Student: What is the starting design, and how does it sit on its target?

Tutor: It is an 86-residue minibinder against 3-deoxy-manno-octulosonate cytidylyltransferase from Actinomycetes. Its second and third helices lie against a short target helix and neighbouring loops, with the fourth at the edge. All structures and binding effects here are computed predictions, not measurements.

Student: These are the sequences, so any residue numbered above 86 is the target's.

Target: MAATTARQTDAERRRHIAVIPCRWGASRFPGKPLALLGGKPLLWHVHQRCLEAKRLDGAIVATDDERIEAACRELGIDCIRTGEHLTGTDRVAEVAERLPADGYINVQGDEPFIAPGAIDAISEALEHLPPGTLAVNAYTELVDIAAALDSNVVKVVVAAQGDALMFSRHPIPYPKGERPKYARQLGLYGFAGHSLQRFRQLRQGPLERAEGVEMLRFIEHGHAVQMVPVTDDGVAVDTPEDLARASILLARYAEA

Starting binder: GYEQFLADLEKAAKKIDKAIERGQQAKLWEGLFEMAHTIRMRIDGMPDSDPDKPILKEIFAALVNALRAVEKDPRYAQQVKDDDDR

The two are predicted to dock like this:
């Protein structure tokens, strides 16, 4: 692109990249990012959803595993090799130190049906990130009580203004009276570079360790996380049984 | 442990029994929810080889169906509204 003037670059929209953190190790599903769904690895499906989004300037897989890196090369998927990290967000933070962008959208590698419109909603929310808010995170309402009772589903309670009050694998809030409208956290997050730098500087607190929910690191250190409501068409894949269910959904998705 | 699991089940069962006896659909839902959650937590902590695990999964599924049925009962919505107005 021929530069016209330096001042015209101020009119360009902010540049956002998707980062898909993937690791090999999972006690219940080793090699999960490469497990085949409809003949393609899970990470391939996630990457395809990123390519279908309209507000991204790129998508890259981030992994510490040479097998995942090699698979990305064979698939023509951009990949960056990182160190070992306790969390996917720490992995995204390393990418942010090495690849300049205005915003980084963490797209979980186990969400093969994440809607491209949800990715775009996160990109838009990230562009307007309020002062004191370090992250945006997608969520959707749970209509089925079975999902609220499922400890593999992270529930979120959201303040009237959109901030996350708490995340838990426990069904929150407690239904003392009227059945609450339960909400599910989705594996889709947006950060500025300084937010990710802050994340790496903060230590894990007791809430993050107890729940295994990365956004609690911000909340329990007094930083806001803004929740973004999206329509949920996604199925997370945590176990081989989840993969079988995802295969059924893929068949229905292709029929549409 | 197992003793706490049984205690939690007994507590939920008593709540369910009282709610049925009194026709209290909102309390019935709460008791069913507590029982379902207690069983789910037990299932999550069990090895797949435990012979009780499939049995608890069947009980859990039945409790989830009961919760769905209570949610659709018109008396549930009315009784929740009445409690809120107190």
């Amino acid at each position: 692109m021929a530069a016209t003037t330096a001042r015209q670059t101020d009119a360009e929209r902010r540049r956002h990249i998707a980062v898909i953190p993937c690791r090999w190790g999972a006690s219940r599903f080793p090699g999960k990012p490469l497990a085949l769904l409809g003949g393609k690895p899970l990470l391939w499906h996630v990457h395809q959803r990123c390519l279908e989004a309209k507000r991204l300037d790129g998508a890259i897989v981030a992994t510490d595993d040479e097998r995942i890196e090699a698979a990305c090369r064979e698939l023509g998927i951009d990949c960056i090799r990182t160190g070992e990290h306790l969390t996917g967000t720490d992995r995204v933070a390393e990418v942010a130190e090495r690849l300049p962008a205005d915003g980084y959208i963490n797209v979980q590698g186990d969400e093969p049906f994440i809607a491209p419109g949800a990715i775009d909603a996160i990109s838009e929310a990230l562009e307007h990130l309020p002062p004191g808010t370090l992250a945006v995170n997608a969520y959707t309402e749970l209509v089925d009580i079975a999902a609220a009772l499922d400890s593999n589903v992270v529930k979120v309670v959201v303040a009237a203004q959109g901030d996350a009050l708490m995340f838990s694998r426990h069904p929150i809030p407690y239904p003392k009276g009227e059945r609450p409208k339960y909400a599910r956290q989705l594996g889709l997050y947006g950060f500025a570079g300084h937010s990710l730098q802050r994340f790496r500087q903060l230590r894990q607190g007791p809430l993050e360790r107890a729940e295994g929910v990365e956004m609690l690191r911000f909340i329990e250190h007094g930083h806001a996380v803004q929740m973004v409501p999206v329509t949920d068409d996604g199925v997370a894949v945590d176990t081989p049984e989840d993969l079988a269910r995802a295969s059924i959904l893929l068949a229905r998705y292709a029929e549409a | 442990g197992y003793e706490q699991f049984l205690a939690d089940l007994e507590k939920a069962a008593k709540k369910i029994d009282k709610a049925i006896e009194r026709g209290q659909q909102a309390k019935l839902w709460e008791g069913l929810f507590e029982m379902a959650h207690t069983i789910r937590m037990r299932i999550d902590g069990m090895p797949d080889s435990d012979p009780d695990k499939p049995i608890l999964k069947e009980i859990f599924a039945a409790l989830v169906n009961a919760l769905r049925a209570v949610e659709k009962d018109p008396r549930y919505a009315q009784q929740v509204k009445d409690d809120d107005d107190r």

Taking that design as the reference, can I order Trp29→Glu without worrying about losing binding?

Tutor: No, binding is predicted to drop. Trp29, on helix 2, packs against the target's Ile145, Pro175 and Arg179. With glutamate, no reliable pose emerges, probably because a small charged group cannot replace that broad ring.

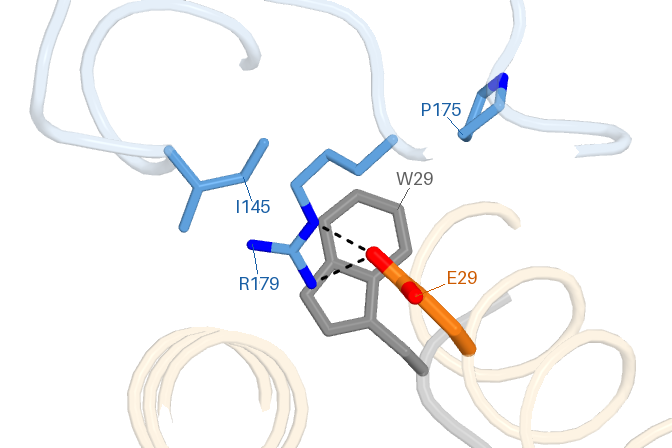
Trp29→Glu beside Ile145, Pro175 and Arg179, with the old side chain gray, the new one orange and target residues blue. Each close-up shows one of several predicted models, with close polar atoms joined by dashes; a bond that most other predictions lack is treated as absent in the text.

Student: What does Phe33→Thr do to the strength of the complex?

Tutor: It weakens the modelled complex. One turn along helix 2, Phe33 nestles among the target's Ile145, Leu149, Pro171, Pro175 and Tyr182. Threonine is probably too short to fill this hydrophobic pocket, and the binder's placement becomes uncertain.

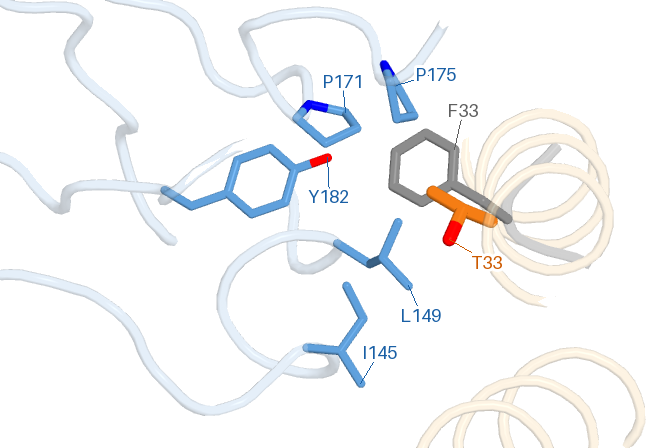
Phe33→Thr among target residues Ile145, Leu149, Pro171, Pro175 and Tyr182.

Student: Does Ala26→Leu give better affinity than the reference has?

Tutor: Yes, better predicted affinity. Ala26, on helix 2, has no lasting contact, whereas leucine reaches the target's Gly177. Glycine leaves the backbone exposed, which may give leucine a surface to rest on. This becomes the reference.

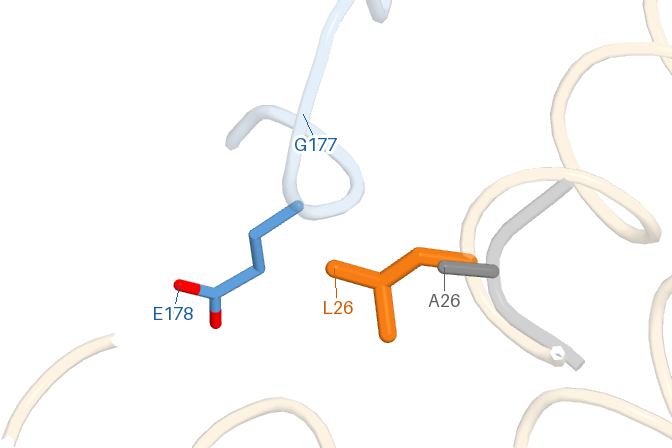
Ala26→Leu near the target's Gly177 and Glu178.

Student: Suppose I say Phe60→Tyr would impair recognition of the target. True?

Tutor: Not true; predicted recognition stays about level. Either ring packs from helix 3 against the target's Leu149. The binder's Lys15 loses a hydrogen bond to Tyr174 and Phe33 loses touch with Tyr182, at little apparent cost. The reference stands.

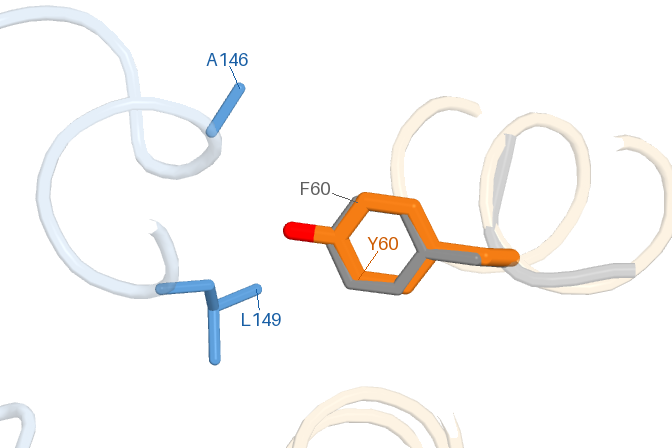
Phe60→Tyr beside the target's Ala146 and Leu149.

Student: Does the Leu26→Arg/Glu30→Tyr variant enhance binding?

Tutor: No, it reduces predicted binding. Arg26 only grazes the target's Gly177 and Glu178. Tyr30 gives up glutamate's hydrogen bond and packing with Tyr174, instead meeting Pro175 and bonding to the Gly177 backbone. The binder's Lys15 and Glu34 also lose contacts with Tyr174, and Glu71 its packing on Arg179. Loosening around Tyr174 may matter, but neither mutation can be singled out.

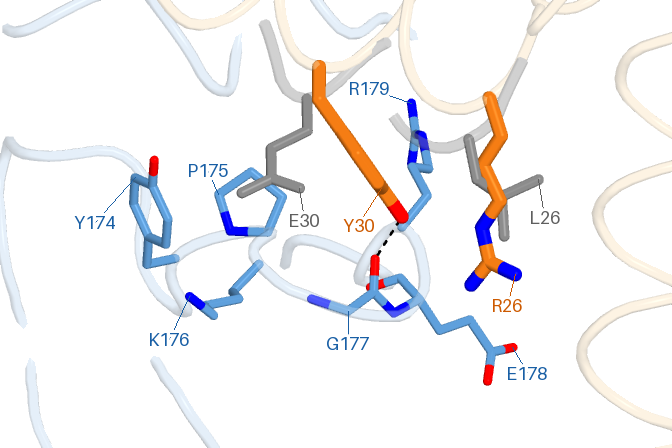
Leu26→Arg/Glu30→Tyr along the target loop from Tyr174 to Arg179.

Student: Can I order Arg40→Lys/Phe60→Tyr without risking binding?

Tutor: Yes, binding is expected to improve. On helix 2, Arg40 forms a salt bridge with the target's Asp150, while lysine merely brushes that area. Tyr60 keeps the Leu149 contact, and Phe33 again leaves Tyr182. Since Tyr60 alone is neutral, the gain seems to need Lys40, alone or in combination, though the contacts don't explain it. Both mutations enter the reference.

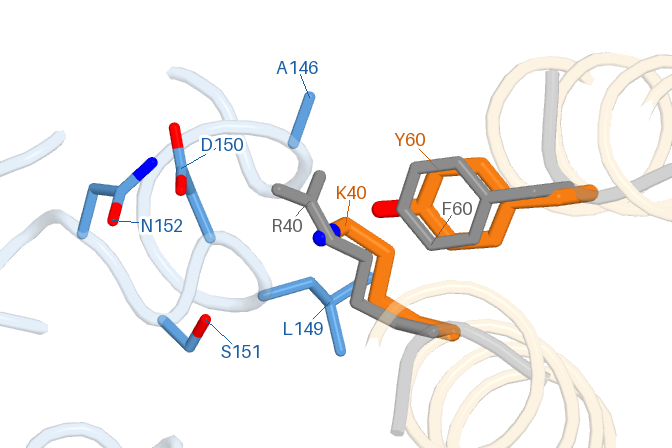
Arg40→Lys/Phe60→Tyr near the target's Ala146, Leu149, Asp150 and Ser151.

Student: What does Glu34→Leu/Val64→Trp do to the complex's strength?

Tutor: It weakens it greatly in the prediction, leaving no dependable pose. Glu34, on helix 2, hydrogen-bonds to the target's Tyr174, and Val64, on helix 3, packs against Ala146. Leucine cannot make that bond and tryptophan may be too bulky, but their effects aren't separated.

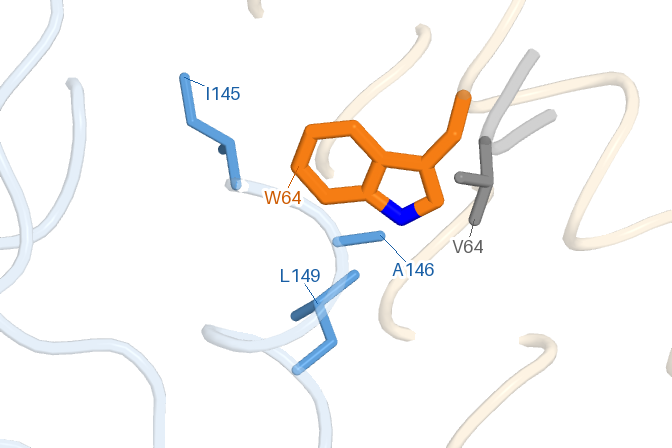
Val64→Trp facing the target's Ile145, Ala146 and Leu149.

Student: Does Met41→Gln beat the reference for affinity?

Tutor: No, predicted affinity is about equal. Met41, on helix 2, rests on the target's His170, which glutamine hardly reaches. That contact seems to contribute little. Methionine stays.

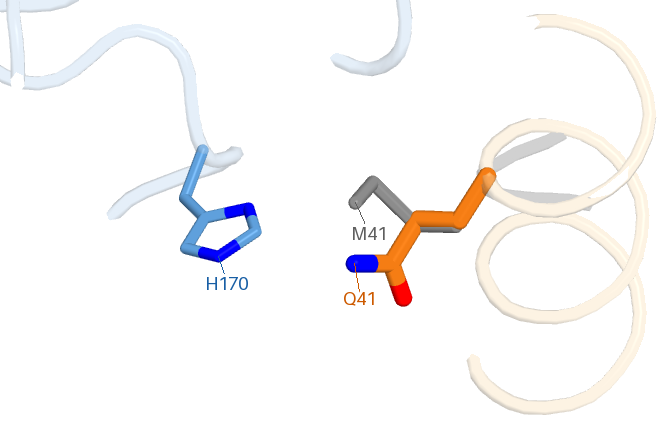
Met41→Gln beside the target's His170.

Student: Would it be true to say Glu34→Met impairs recognition?

Tutor: No, modelled recognition holds steady. Methionine loses the hydrogen bond to the target's Tyr174 but still packs on it, and the binder's Phe33 now touches that ring too. Packing may be enough here. The reference keeps glutamate.

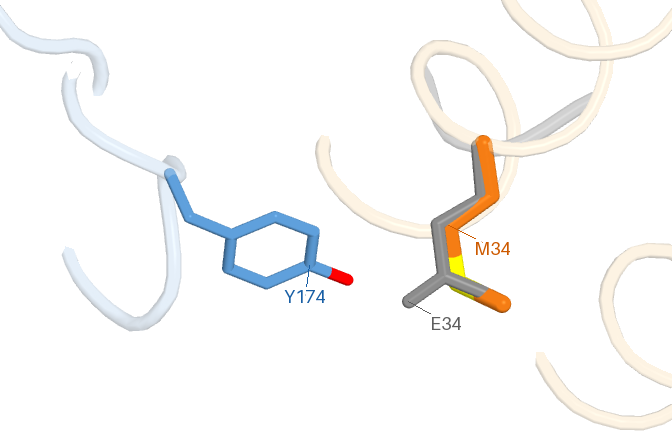
Glu34→Met against the target's Tyr174.

Student: Does Phe33→Trp enhance binding?

Tutor: No, computed binding falls. Tryptophan keeps phenylalanine's contacts, adds the target's Tyr174 and hydrogen-bonds to Tyr182. Those additions don't account for a loss; perhaps the larger ring strains the fit.

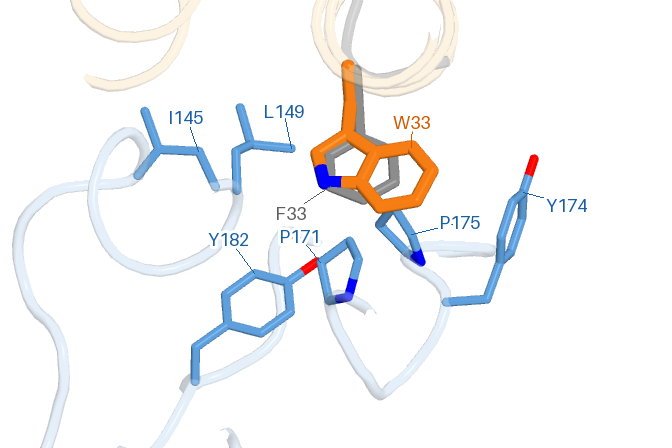
Phe33→Trp among target residues Ile145, Leu149, Pro171, Tyr174, Pro175 and Tyr182.

Student: Is Trp29→Tyr safe to order, as far as binding goes?

Tutor: Yes, predicted binding improves. Tyrosine gives up the target's Ile145 but still packs on Pro175 and Arg179, and adds a hydrogen bond to Arg179. The binder's Phe33 gains Tyr174, while Asp44 loses its bond to Ser151. A ring with a polar tip seems to suit this spot. This is the new reference.

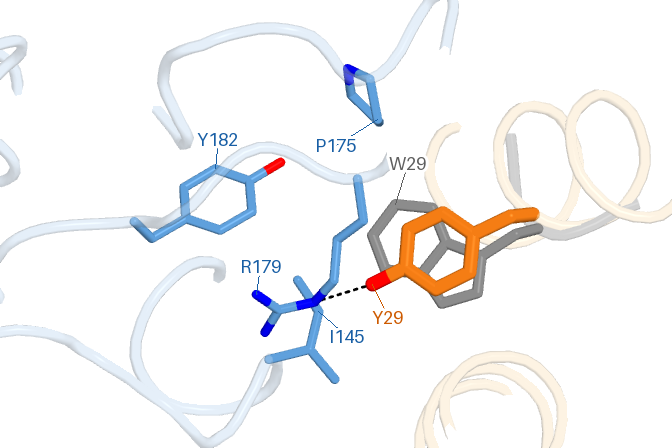
Trp29→Tyr near the target's Ile145, Pro175, Arg179 and Tyr182.

Student: How does Val64→Lys affect the strength of the complex?

Tutor: It sharply weakens the predicted complex. Lysine touches the target's Ala146 as valine does, and the binder's Asp44 regains Ser151. The likely cost is putting a long, charged side chain against a nonpolar patch.

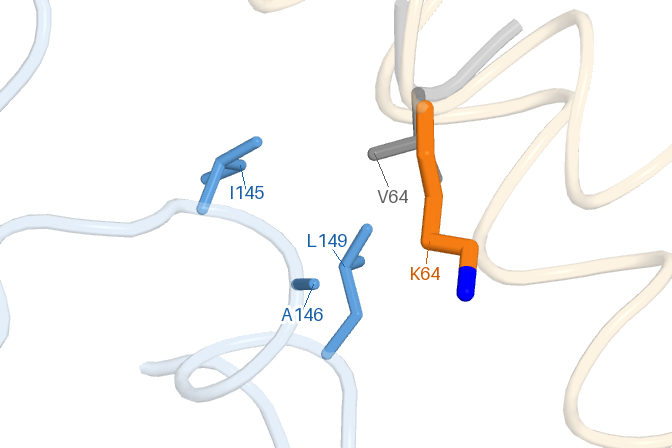
Val64→Lys facing the target's Ile145, Ala146 and Leu149.

Student: Does Lys40→His give better affinity than the reference?

Tutor: No, poorer predicted affinity. Lysine just skims the target's Leu149, whereas histidine hydrogen-bonds to the backbone at Leu149 and Ser151. The binder's Asp44 bonds to Ser151 again, but His37 loses its packing on Leu149. The added polar contacts may come at the expense of that packing.

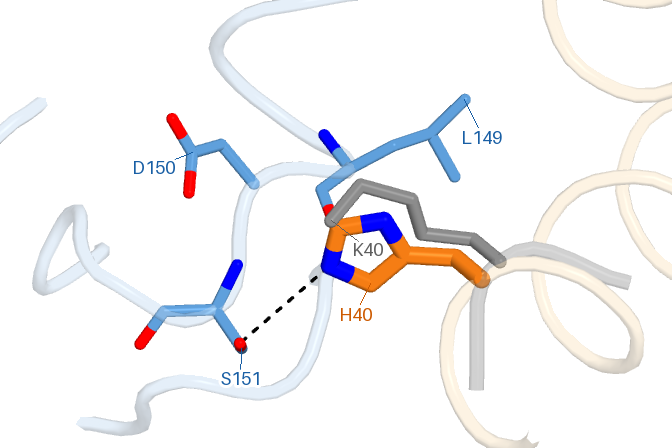
Lys40→His beside the target's Leu149, Asp150 and Ser151.

Student: I claim Tyr60→Trp/Arg68→Ile would impair recognition. True?

Tutor: True, and severely so in the prediction. Trp60 adds the target's Ala146 to its Leu149 contact. Ile68, on helix 3, loses arginine's salt bridge to Asp144 and scarcely meets Ile145. The binder's Lys40 pairs with Asp150, while Asp44 bonds to Ser151 but nears the like-charged Asp150. The lost bridge, the added bulk or both could be responsible.

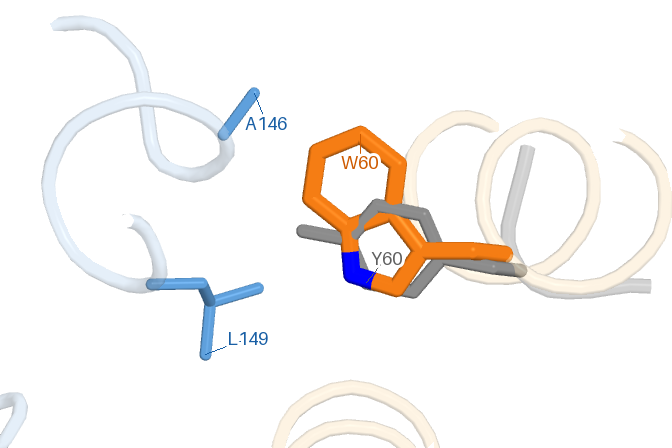
Tyr60→Trp beside the target's Ala146 and Leu149.

Student: Does the Glu30→Gln variant enhance binding?

Tutor: No, modelled binding is reduced. In this reference, Glu30 on helix 2 hydrogen-bonds to the target's Tyr174 and forms a salt bridge with Lys176. Glutamine packs on both but replaces those links with a bond to the Lys176 backbone. Despite small gains elsewhere, the binder's Leu26 leaves Gly177 and Tyr29 loses its bond to Arg179. The negative charge probably helps hold this loop.

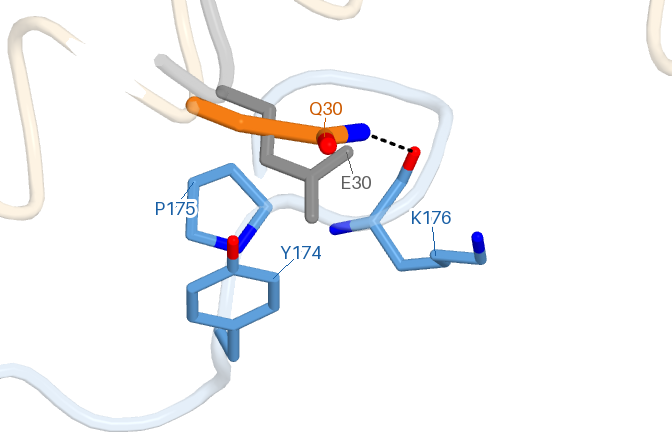
Glu30→Gln beside the target's Tyr174, Pro175 and Lys176.

Student: Can I order Val64→Ile/Arg68→Glu without losing binding?

Tutor: No, expect predicted binding to drop. Isoleucine keeps the target's Ala146 and adds Ile145, but Glu68 puts a negative charge beside Asp144, where arginine makes a salt bridge. Repulsion is plausible, although neither mutation is tested alone.

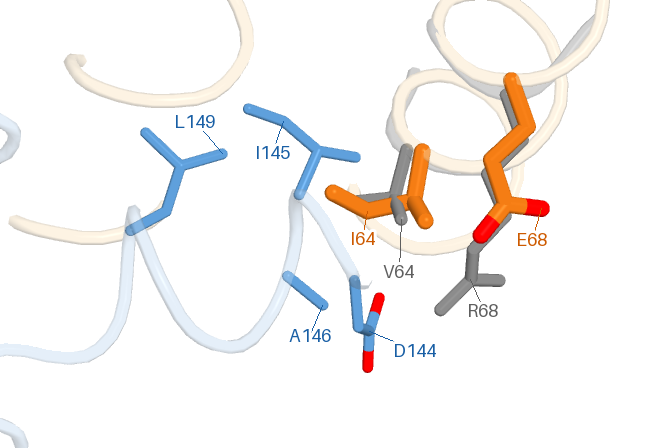
Val64→Ile/Arg68→Glu near the target's Asp144, Ile145, Ala146 and Leu149.

Student: What does Phe33→Leu do to the strength of the complex?

Tutor: It weakens the computed complex greatly. Leucine retains the target's Ile145, Leu149 and Pro175 but misses Pro171 and Tyr174. Being hydrophobic is apparently not enough without the ring's reach and shape.

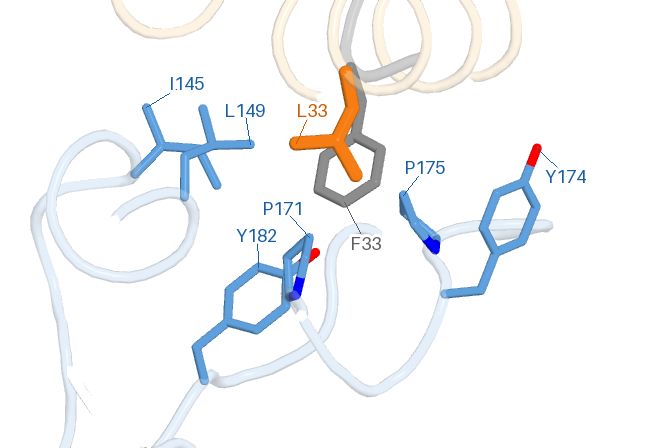
Phe33→Leu among target residues Ile145, Leu149, Pro171, Tyr174, Pro175 and Tyr182.

Student: Which design comes out best overall?

Tutor: The one carrying Ala26→Leu/Trp29→Tyr/Arg40→Lys/Phe60→Tyr. It is predicted to bind far better than the start, with a confidently modelled interface.

Final binder: GYEQFLADLEKAAKKIDKAIERGQQLKLYEGLFEMAHTIKMRIDGMPDSDPDKPILKEIYAALVNALRAVEKDPRYAQQVKDDDDR

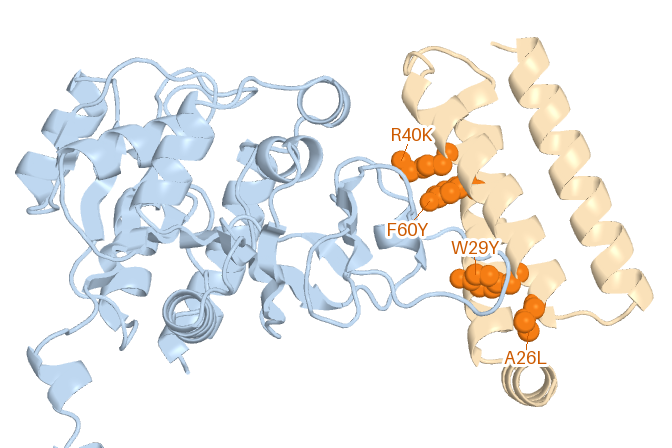
The final complex, with the target pale blue, the binder pale orange and side chains that differ from the start as orange spheres.

Student: So what does this target want from a binder?

Tutor: The predictions favor phenylalanine at binder position 33, in the pocket formed by Ile145, Leu149, Pro171, Tyr174 and Pro175; both smaller and larger replacements fare worse. Along the adjoining target loop, they favor Leu26 on Gly177, Tyr29 on Pro175 and Arg179, and a negative Glu30 at Tyr174 and Lys176.

On helix 3, they favor small, nonpolar Val64 against Ala146 and probably a positive Arg68 opposite Asp144, though position 68 changes only in pairs. Lys40 with Tyr60 is the preferred combination near Leu149. There is some freedom at 34, 41 and 60, where methionine, glutamine and tyrosine respectively make little difference on their own.

Avoid glutamate at 29, lysine at 64 and histidine at 40, and don't choose by contacts alone: Trp33 and His40 both add hydrogen bonds, yet lower predicted binding.